The target is a putative acyl-CoA thioester hydrolase from Pseudomonadota.

Target sequence: MPAESEIRTIELILPEQANHYGTLFGGHALALMAKSAFVAAVRHADCAVVMARSDRVDFATPIRVGEMLELVARVARTGRSSMTVEVEATARSIGGAGARTALSGRFEMVAVDGQGRPRAVGTEVS

Starting minibinder sequence: SREEFKELFKLYLETHTDGAKKNPKKFEKFLKSDEFEKQFDKFYELMKNGDYDEIRKLLKELKKFIDQ

Structure prediction before any mutation:
Amino acid sequence: MPAESEIRTIELILPEQANHYGTLFGGHALALMAKSAFVAAVRHADCAVVMARSDRVDFATPIRVGEMLELVARVARTGRSSMTVEVEATARSIGGAGARTALSGRFEMVAVDGQGRPRAVGTEVS
Amino acid sequence: SREEFKELFKLYLETHTDGAKKNPKKFEKFLKSDEFEKQFDKFYELMKNGDYDEIRKLLKELKKFIDQ
Repeated sequence: MPAESEIRTIELILPEQANHYGTLFGGHALALMAKSAFVAAVRHADCAVVMARSDRVDFATPIRVGEMLELVARVARTGRSSMTVEVEATARSIGGAGARTALSGRFEMVAVDGQGRPRAVGTEVS
Repeated sequence: SREEFKELFKLYLETHTDGAKKNPKKFEKFLKSDEFEKQFDKFYELMKNGDYDEIRKLLKELKKFIDQ
């Protein structure tokens, strides 16, 4: 039974991550999601991983400076060497009505050995 | 809410400090302390005012303290 298949992290959105209107750059938002997916996949496979592709990335609402972004990444499917990691991010602002889903995406990660070659998930091979 | 934001702040510190991972018991003790409550109150007021220079300073000093 895989424990800790879900990773939760918190980011604070600061002015240097945003345009002059105070909105988080889409590329930075994607980087935060990808990083979260990477951590989840490394934790799940207990080995090095690489990202094979991203899919269905939605920027559902703008994210603003001063908001806190909770990213949840979980391994939704495991193949022989691959993992589908789903990421959802919720944004919260002070005085706001609560959490709202702002980002979502799917990331395909591949477990690799010390030479960068695909390896089976759950088997240590150097 | 203020209490919801406090829980997010705790998780933020866990996410962004090495001390939380290296000494979880000490970190948990800090989170229950009067000093944590004082630091959260400062953080919360700075966030309400949008004083991001002061927020950066507070987070930097707090990381240094927690990572000791």

Nothing here is measured: every structure and every effect on binding is a computed prediction.

## Variant 1

Is predicted binding to the target lower or higher after the binder substitution E4→K?

Prediction: Higher, and K4 is carried forward. In helix 1, E4 forms a salt bridge with target R92. Lysine still rests against R92 but brings a positive charge near both it and target R8, so the contacts do not explain the gain.

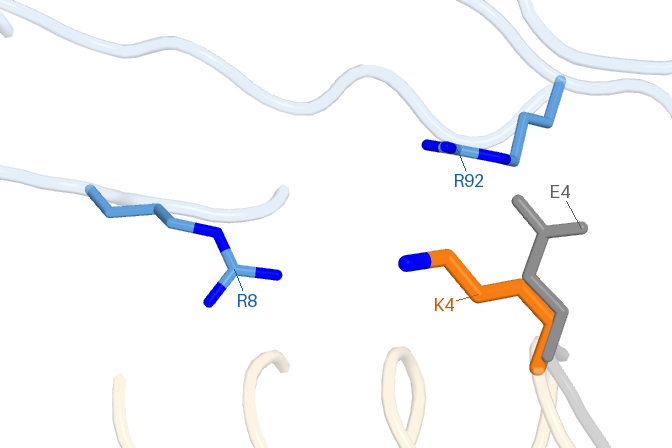
E4→K, with the old side chain gray, the new one orange, and target R8 and R92 blue. The close-ups each come from a single predicted structure, whose polar contacts are dashed; the description keeps to bonds found in a majority of the models.

## Variant 2

Does modelled binding get worse or better with L11→F?

Prediction: Far worse, most likely. L11 in helix 1 lies against target I10. With phenylalanine the binder cannot be placed reliably, perhaps because the rigid ring fits poorly there.

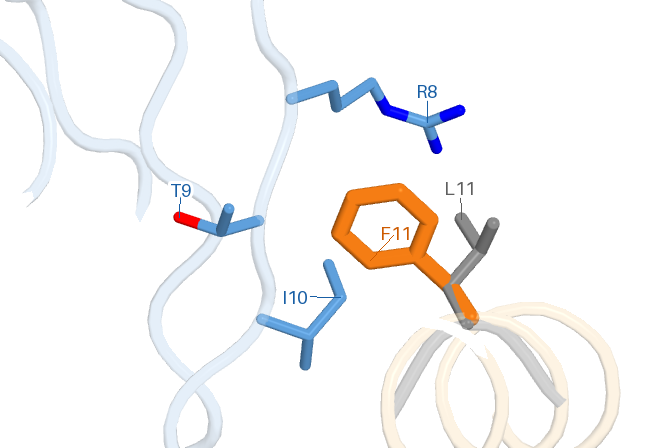
L11→F overlaid on the earlier design's pose, beside target R8, T9 and I10.

## Variant 3

Would L8→W, M47→Q, Y52→H and L59→R be expected to leave the binder binding any differently from the best design so far?

Prediction: Yes, far more weakly. Binder L8 originally meets target M68, M47 and Y52 flank target G66, and L59 grazes target L12. The variant has no dependable docking arrangement, and no single substitution can be blamed.

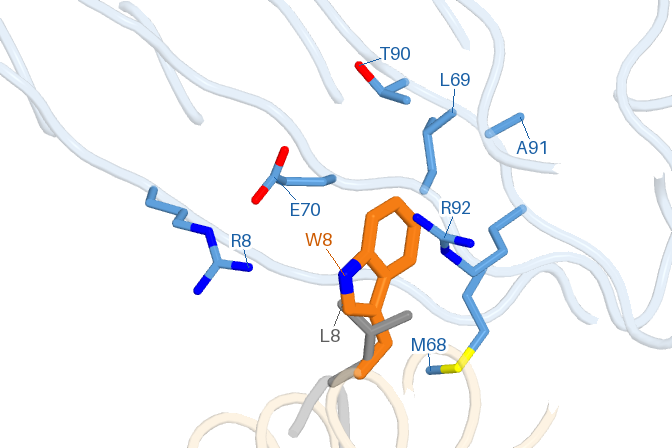
L8→W near target M68, E70 and R92.

## Variant 4

Does K4→L improve predicted binding?

Prediction: No, it stays about the same, and K4 remains. Leucine removes the charge near target R8 and R92 but only brushes R92, changes that may offset each other.

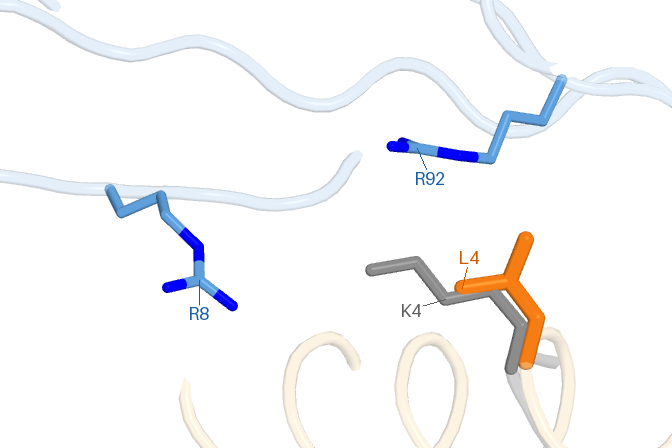
K4→L beside target R8 and R92.

## Variant 5

Is the computed effect of L11→R, Y52→L, R56→M and L59→F on affinity positive, negative or null?

Prediction: Strongly negative. The substitutions replace side chains touching target I10, P15, V65 and G66, and remove the salt bridge to target E16. No reliable complex emerges to show which loss matters.

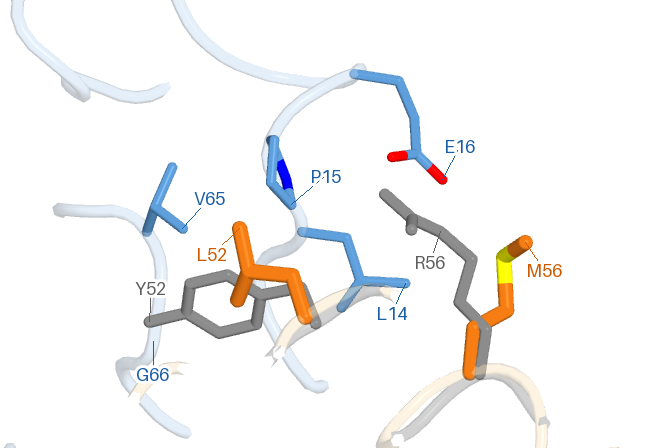
Y52→L and R56→M overlaid on the earlier design's pose, near target P15, E16, V65 and G66.

## Variant 6

Is the T15→N variant predicted to be the better binder?

Prediction: Yes, and N15 is kept. Like threonine, this helix 1 asparagine touches target T9 and hydrogen bonds to the backbone of target I10. It adds a bond to the backbone of target R8, which may secure the helix along the strand. Elsewhere, binder L8 gains target I10, while binder Y12 loses target L12 and M68.

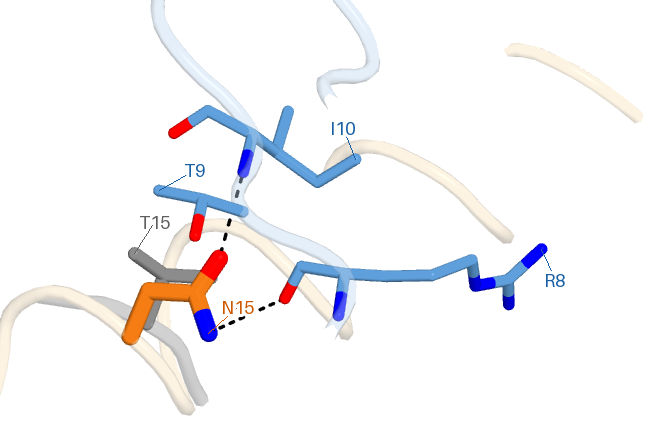
T15→N beside target R8, T9 and I10.

## Variant 7

Is predicted binding lower or higher after N15→W?

Prediction: Lower. Tryptophan reaches target K35 and V39 and hydrogen bonds to target E11, but gives up both backbone bonds. Those bonds appear to be worth more than the added surface.

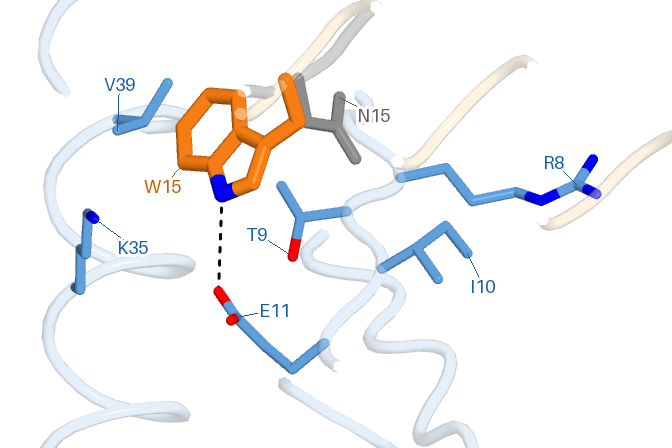
N15→W among target T9, E11, K35 and V39.

## Variant 8

Does modelled binding get worse or better with I55→L?

Prediction: Most likely neither, so I55 stays. Leucine in helix 5 settles against target L12, which isoleucine only grazes. Meanwhile, binder L11 gains target R8 and binder Y12 loses target E11, with no evident net benefit.

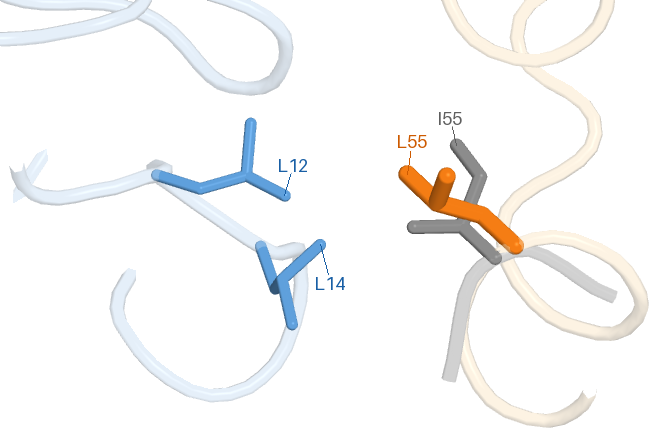
I55→L beside target L12 and L14.

## Variant 9

Would Y12→F be expected to change binding relative to the best design so far?

Prediction: No, essentially not, and Y12 remains. Both rings lie against target I10 and E11 from helix 1, and phenylalanine also meets target L12. The hydroxyl seems dispensable.

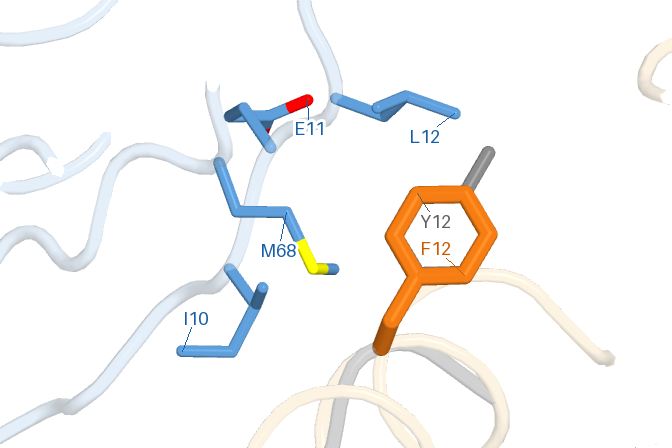
Y12→F near target I10, E11 and L12.

## Variant 10

Do K4→W, F5→Y, L8→M and H16→N improve predicted binding?

Prediction: No, it is far worse. Along helix 1, W4 hardly reaches target R92, Y5 loses target S93, and M8 trades target I10 for E70. N16 hydrogen bonds to the target's I10 backbone instead of E11. Their separate effects are unknown.

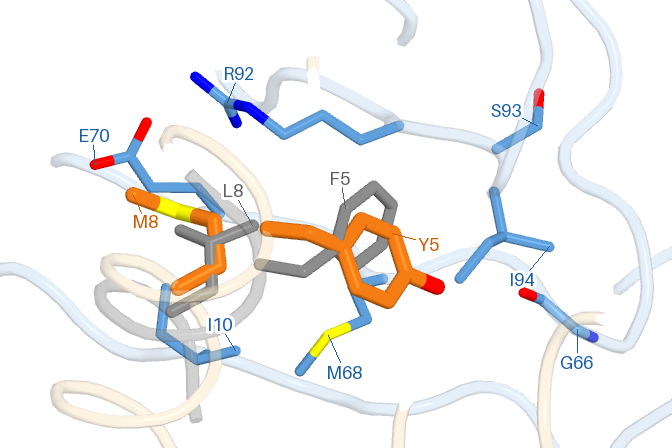
F5→Y and L8→M near target M68, E70, R92 and I94.

## Variant 11

Is the computed effect of K4→E, F9→W, L11→M and M47→R on affinity positive, negative or null?

Prediction: Strongly negative. E4 undoes an earlier gain, W9 scarcely meets target M68, and M11 adds contact with target R8. In helix 4, R47 bonds to the backbone of target G66 but loses target L12. A charge on this nonpolar patch may contribute to the decline.

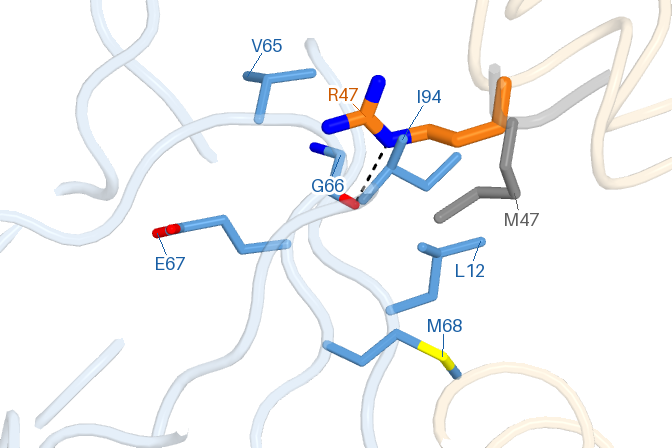
M47→R near target L12, G66 and I94.

## Variant 12

Is the variant with L11→E, Y44→F, M47→L and I55→L predicted to be the better binder?

Prediction: Yes, and all four are carried forward. Binder E11 keeps target I10 and adds a salt bridge to target R8. F44 retains target I94, L47 exchanges target L12 for M68, and L55 now covers L12. I55→L alone was neutral, and the gain cannot be assigned to any one substitution.

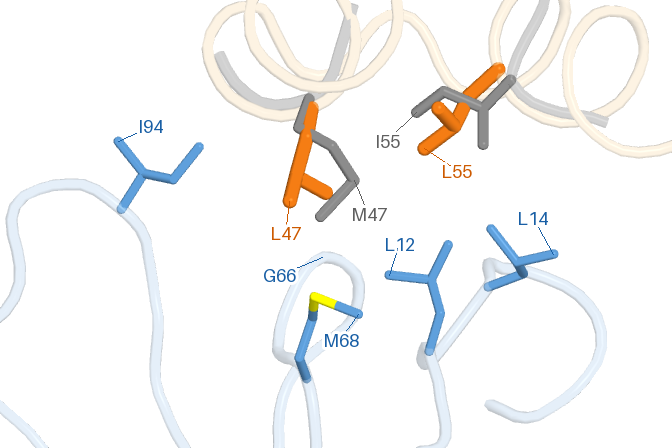
M47→L and I55→L near target L12, G66, M68 and I94.

## Variant 13

Is predicted binding lower or higher after L55→F?

Prediction: Much lower. The ring still meets target L12, but binder F43 loses target M68 and binder K48 loses target I94. Although binder F9 picks up M68, the extra bulk may unsettle helix 4.

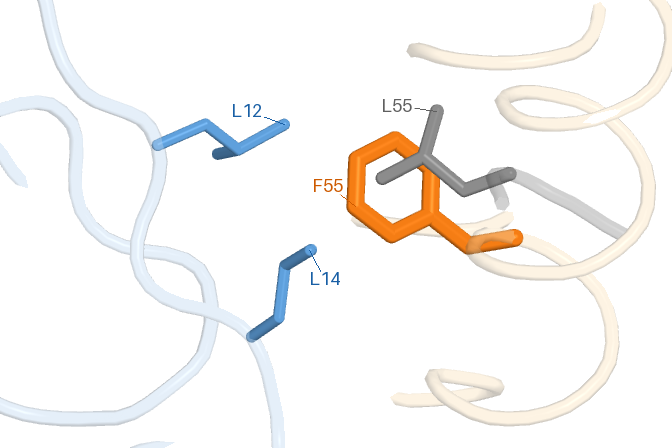
L55→F beside target L12 and L14.

## Variant 14

Does modelled binding get worse or better with binder E11→K?

Prediction: Most likely neither, so E11 stays. Lysine lies against target I10 and R8, replacing the salt bridge with a pairing of like charges. That bridge therefore seems to contribute little.

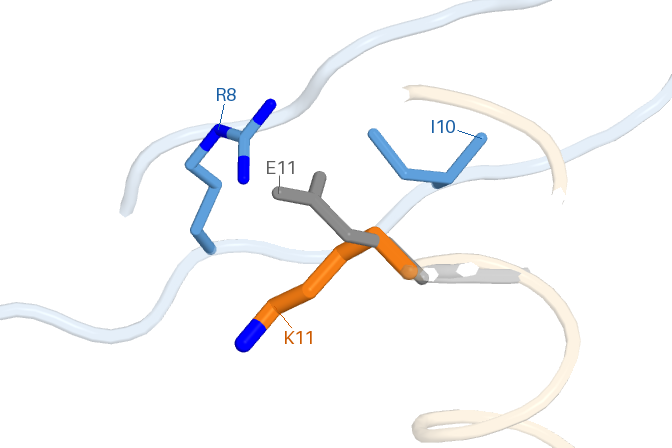
Binder E11→K beside target R8 and I10.

## Variant 15

Would L47→A be expected to change how the best design so far binds?

Prediction: Yes, it binds more weakly. Leucine spans target G66, M68 and I94, whereas alanine reaches only I94, probably leaving the patch underfilled.

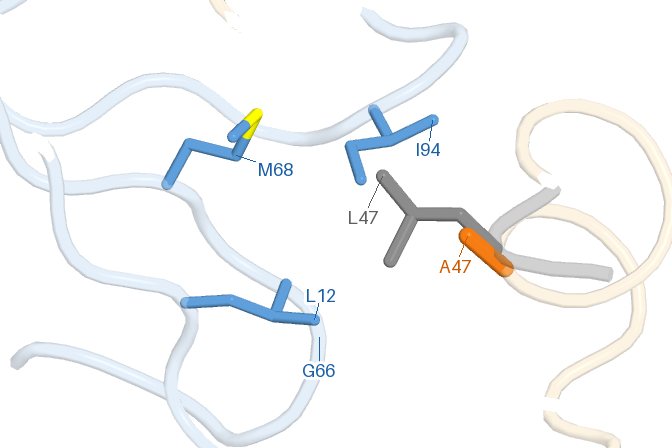
L47→A near target G66, M68 and I94.

## Variant 16

Does R56→K improve predicted binding?

Prediction: No, it stays about the same, and R56 remains. Lysine preserves the salt bridge from helix 5 to target E16 and adds contact with target L14. Either positive side chain seems adequate.

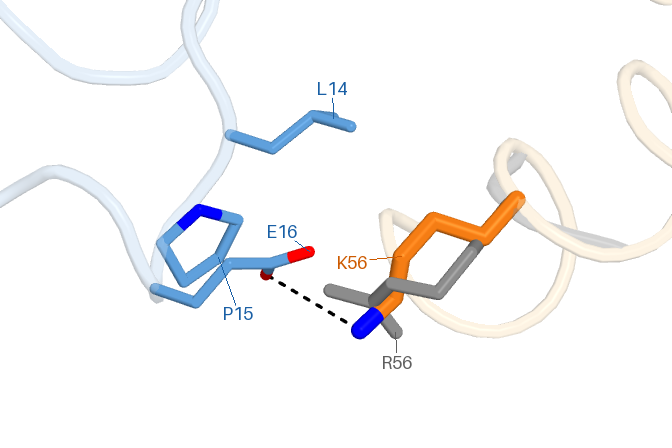
R56→K beside target L14, P15 and E16.

## Variant 17

Is the computed effect of F5→A, L8→M, F43→H and R56→M on affinity positive, negative or null?

Prediction: Strongly negative. A5 gives up nearly all of the ring's contact with target M68, R92, S93 and I94. H43 loses target M68, and M56 cannot form a salt bridge with target E16. M8 gains target R92, but the combined losses probably outweigh this.

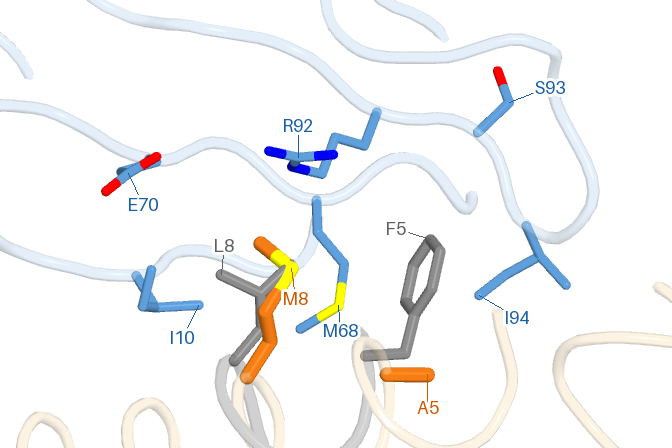
F5→A and L8→M near target I10, M68, R92 and I94.

## Variant 18

Is the F43→D variant predicted to be the better binder?

Prediction: No, it is far worse. F43 in helix 4 rests on target M68, while aspartate makes no lasting contact, and binder L55 also loses target L12. A short, charged side chain likely leaves this hydrophobic cluster unsupported.

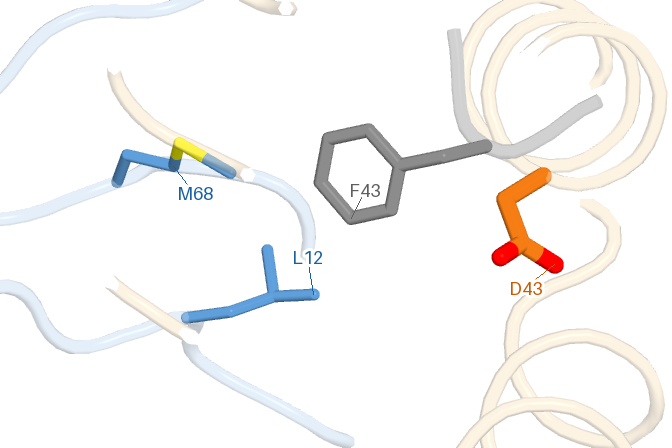
F43→D near target L12 and M68.

## Variant 19

Is predicted binding lower or higher after F5→L, L8→F, N15→E and L55→H?

Prediction: Much lower. The substitutions alter two side chains on target M68, the hydrogen bond partner of target I10, and the leucine on target L12. The variant's placement is too uncertain to reveal a cause.

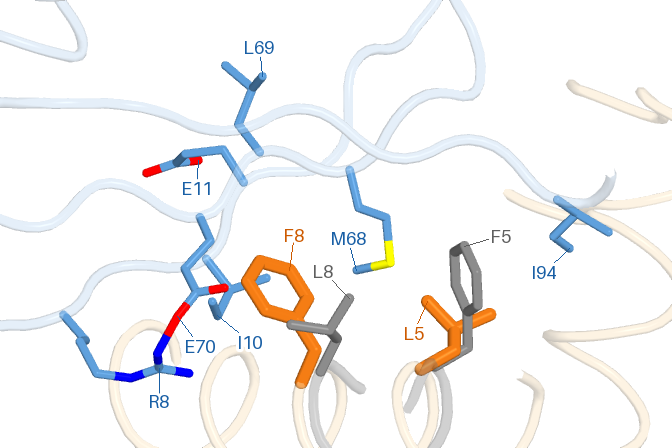
F5→L and L8→F overlaid on the earlier design's pose, near target I10, M68 and I94.

## What does this target want from a binder?

The overall best is variant 12, predicted to bind far better than the start and with a confidently modelled interface. It carries E4→K, L11→E, T15→N, Y44→F, M47→L and I55→L.

Final sequence: SREKFKELFKEYLENHTDGAKKNPKKFEKFLKSDEFEKQFDKFFELLKNGDYDELRKLLKELKKFIDQ

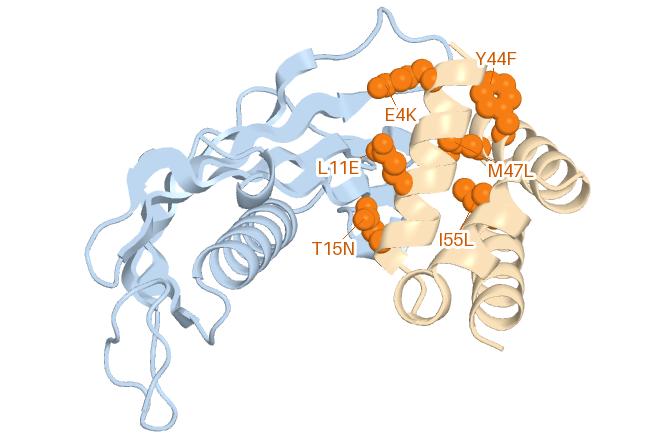
The final complex, with the target pale blue, the binder pale orange and side chains that differ from the start as orange spheres.

The predictions favor hydrophobic cover over target M68 and I94, supplied by binder F5, L8, F43, F44 and L47. Single substitutions support this most directly at 43 and 47. Beside target L12, position 55 suits leucine or isoleucine.

Along the target strand from R8 to L12, they favor asparagine at binder position 15 for backbone hydrogen bonding. Binder position 12 accepts tyrosine or phenylalanine, and 11 accepts either charge. At 4, lysine or leucine fares better than glutamate, and at 56, arginine or lysine pairs with target E16. Binder H16 bonds to target E11 and binder Y52 covers target P15, V65 and G66, though neither is tested alone.

The predictions disfavor phenylalanine at 11 or 55, tryptophan at 15, aspartate at 43 and alanine at 47.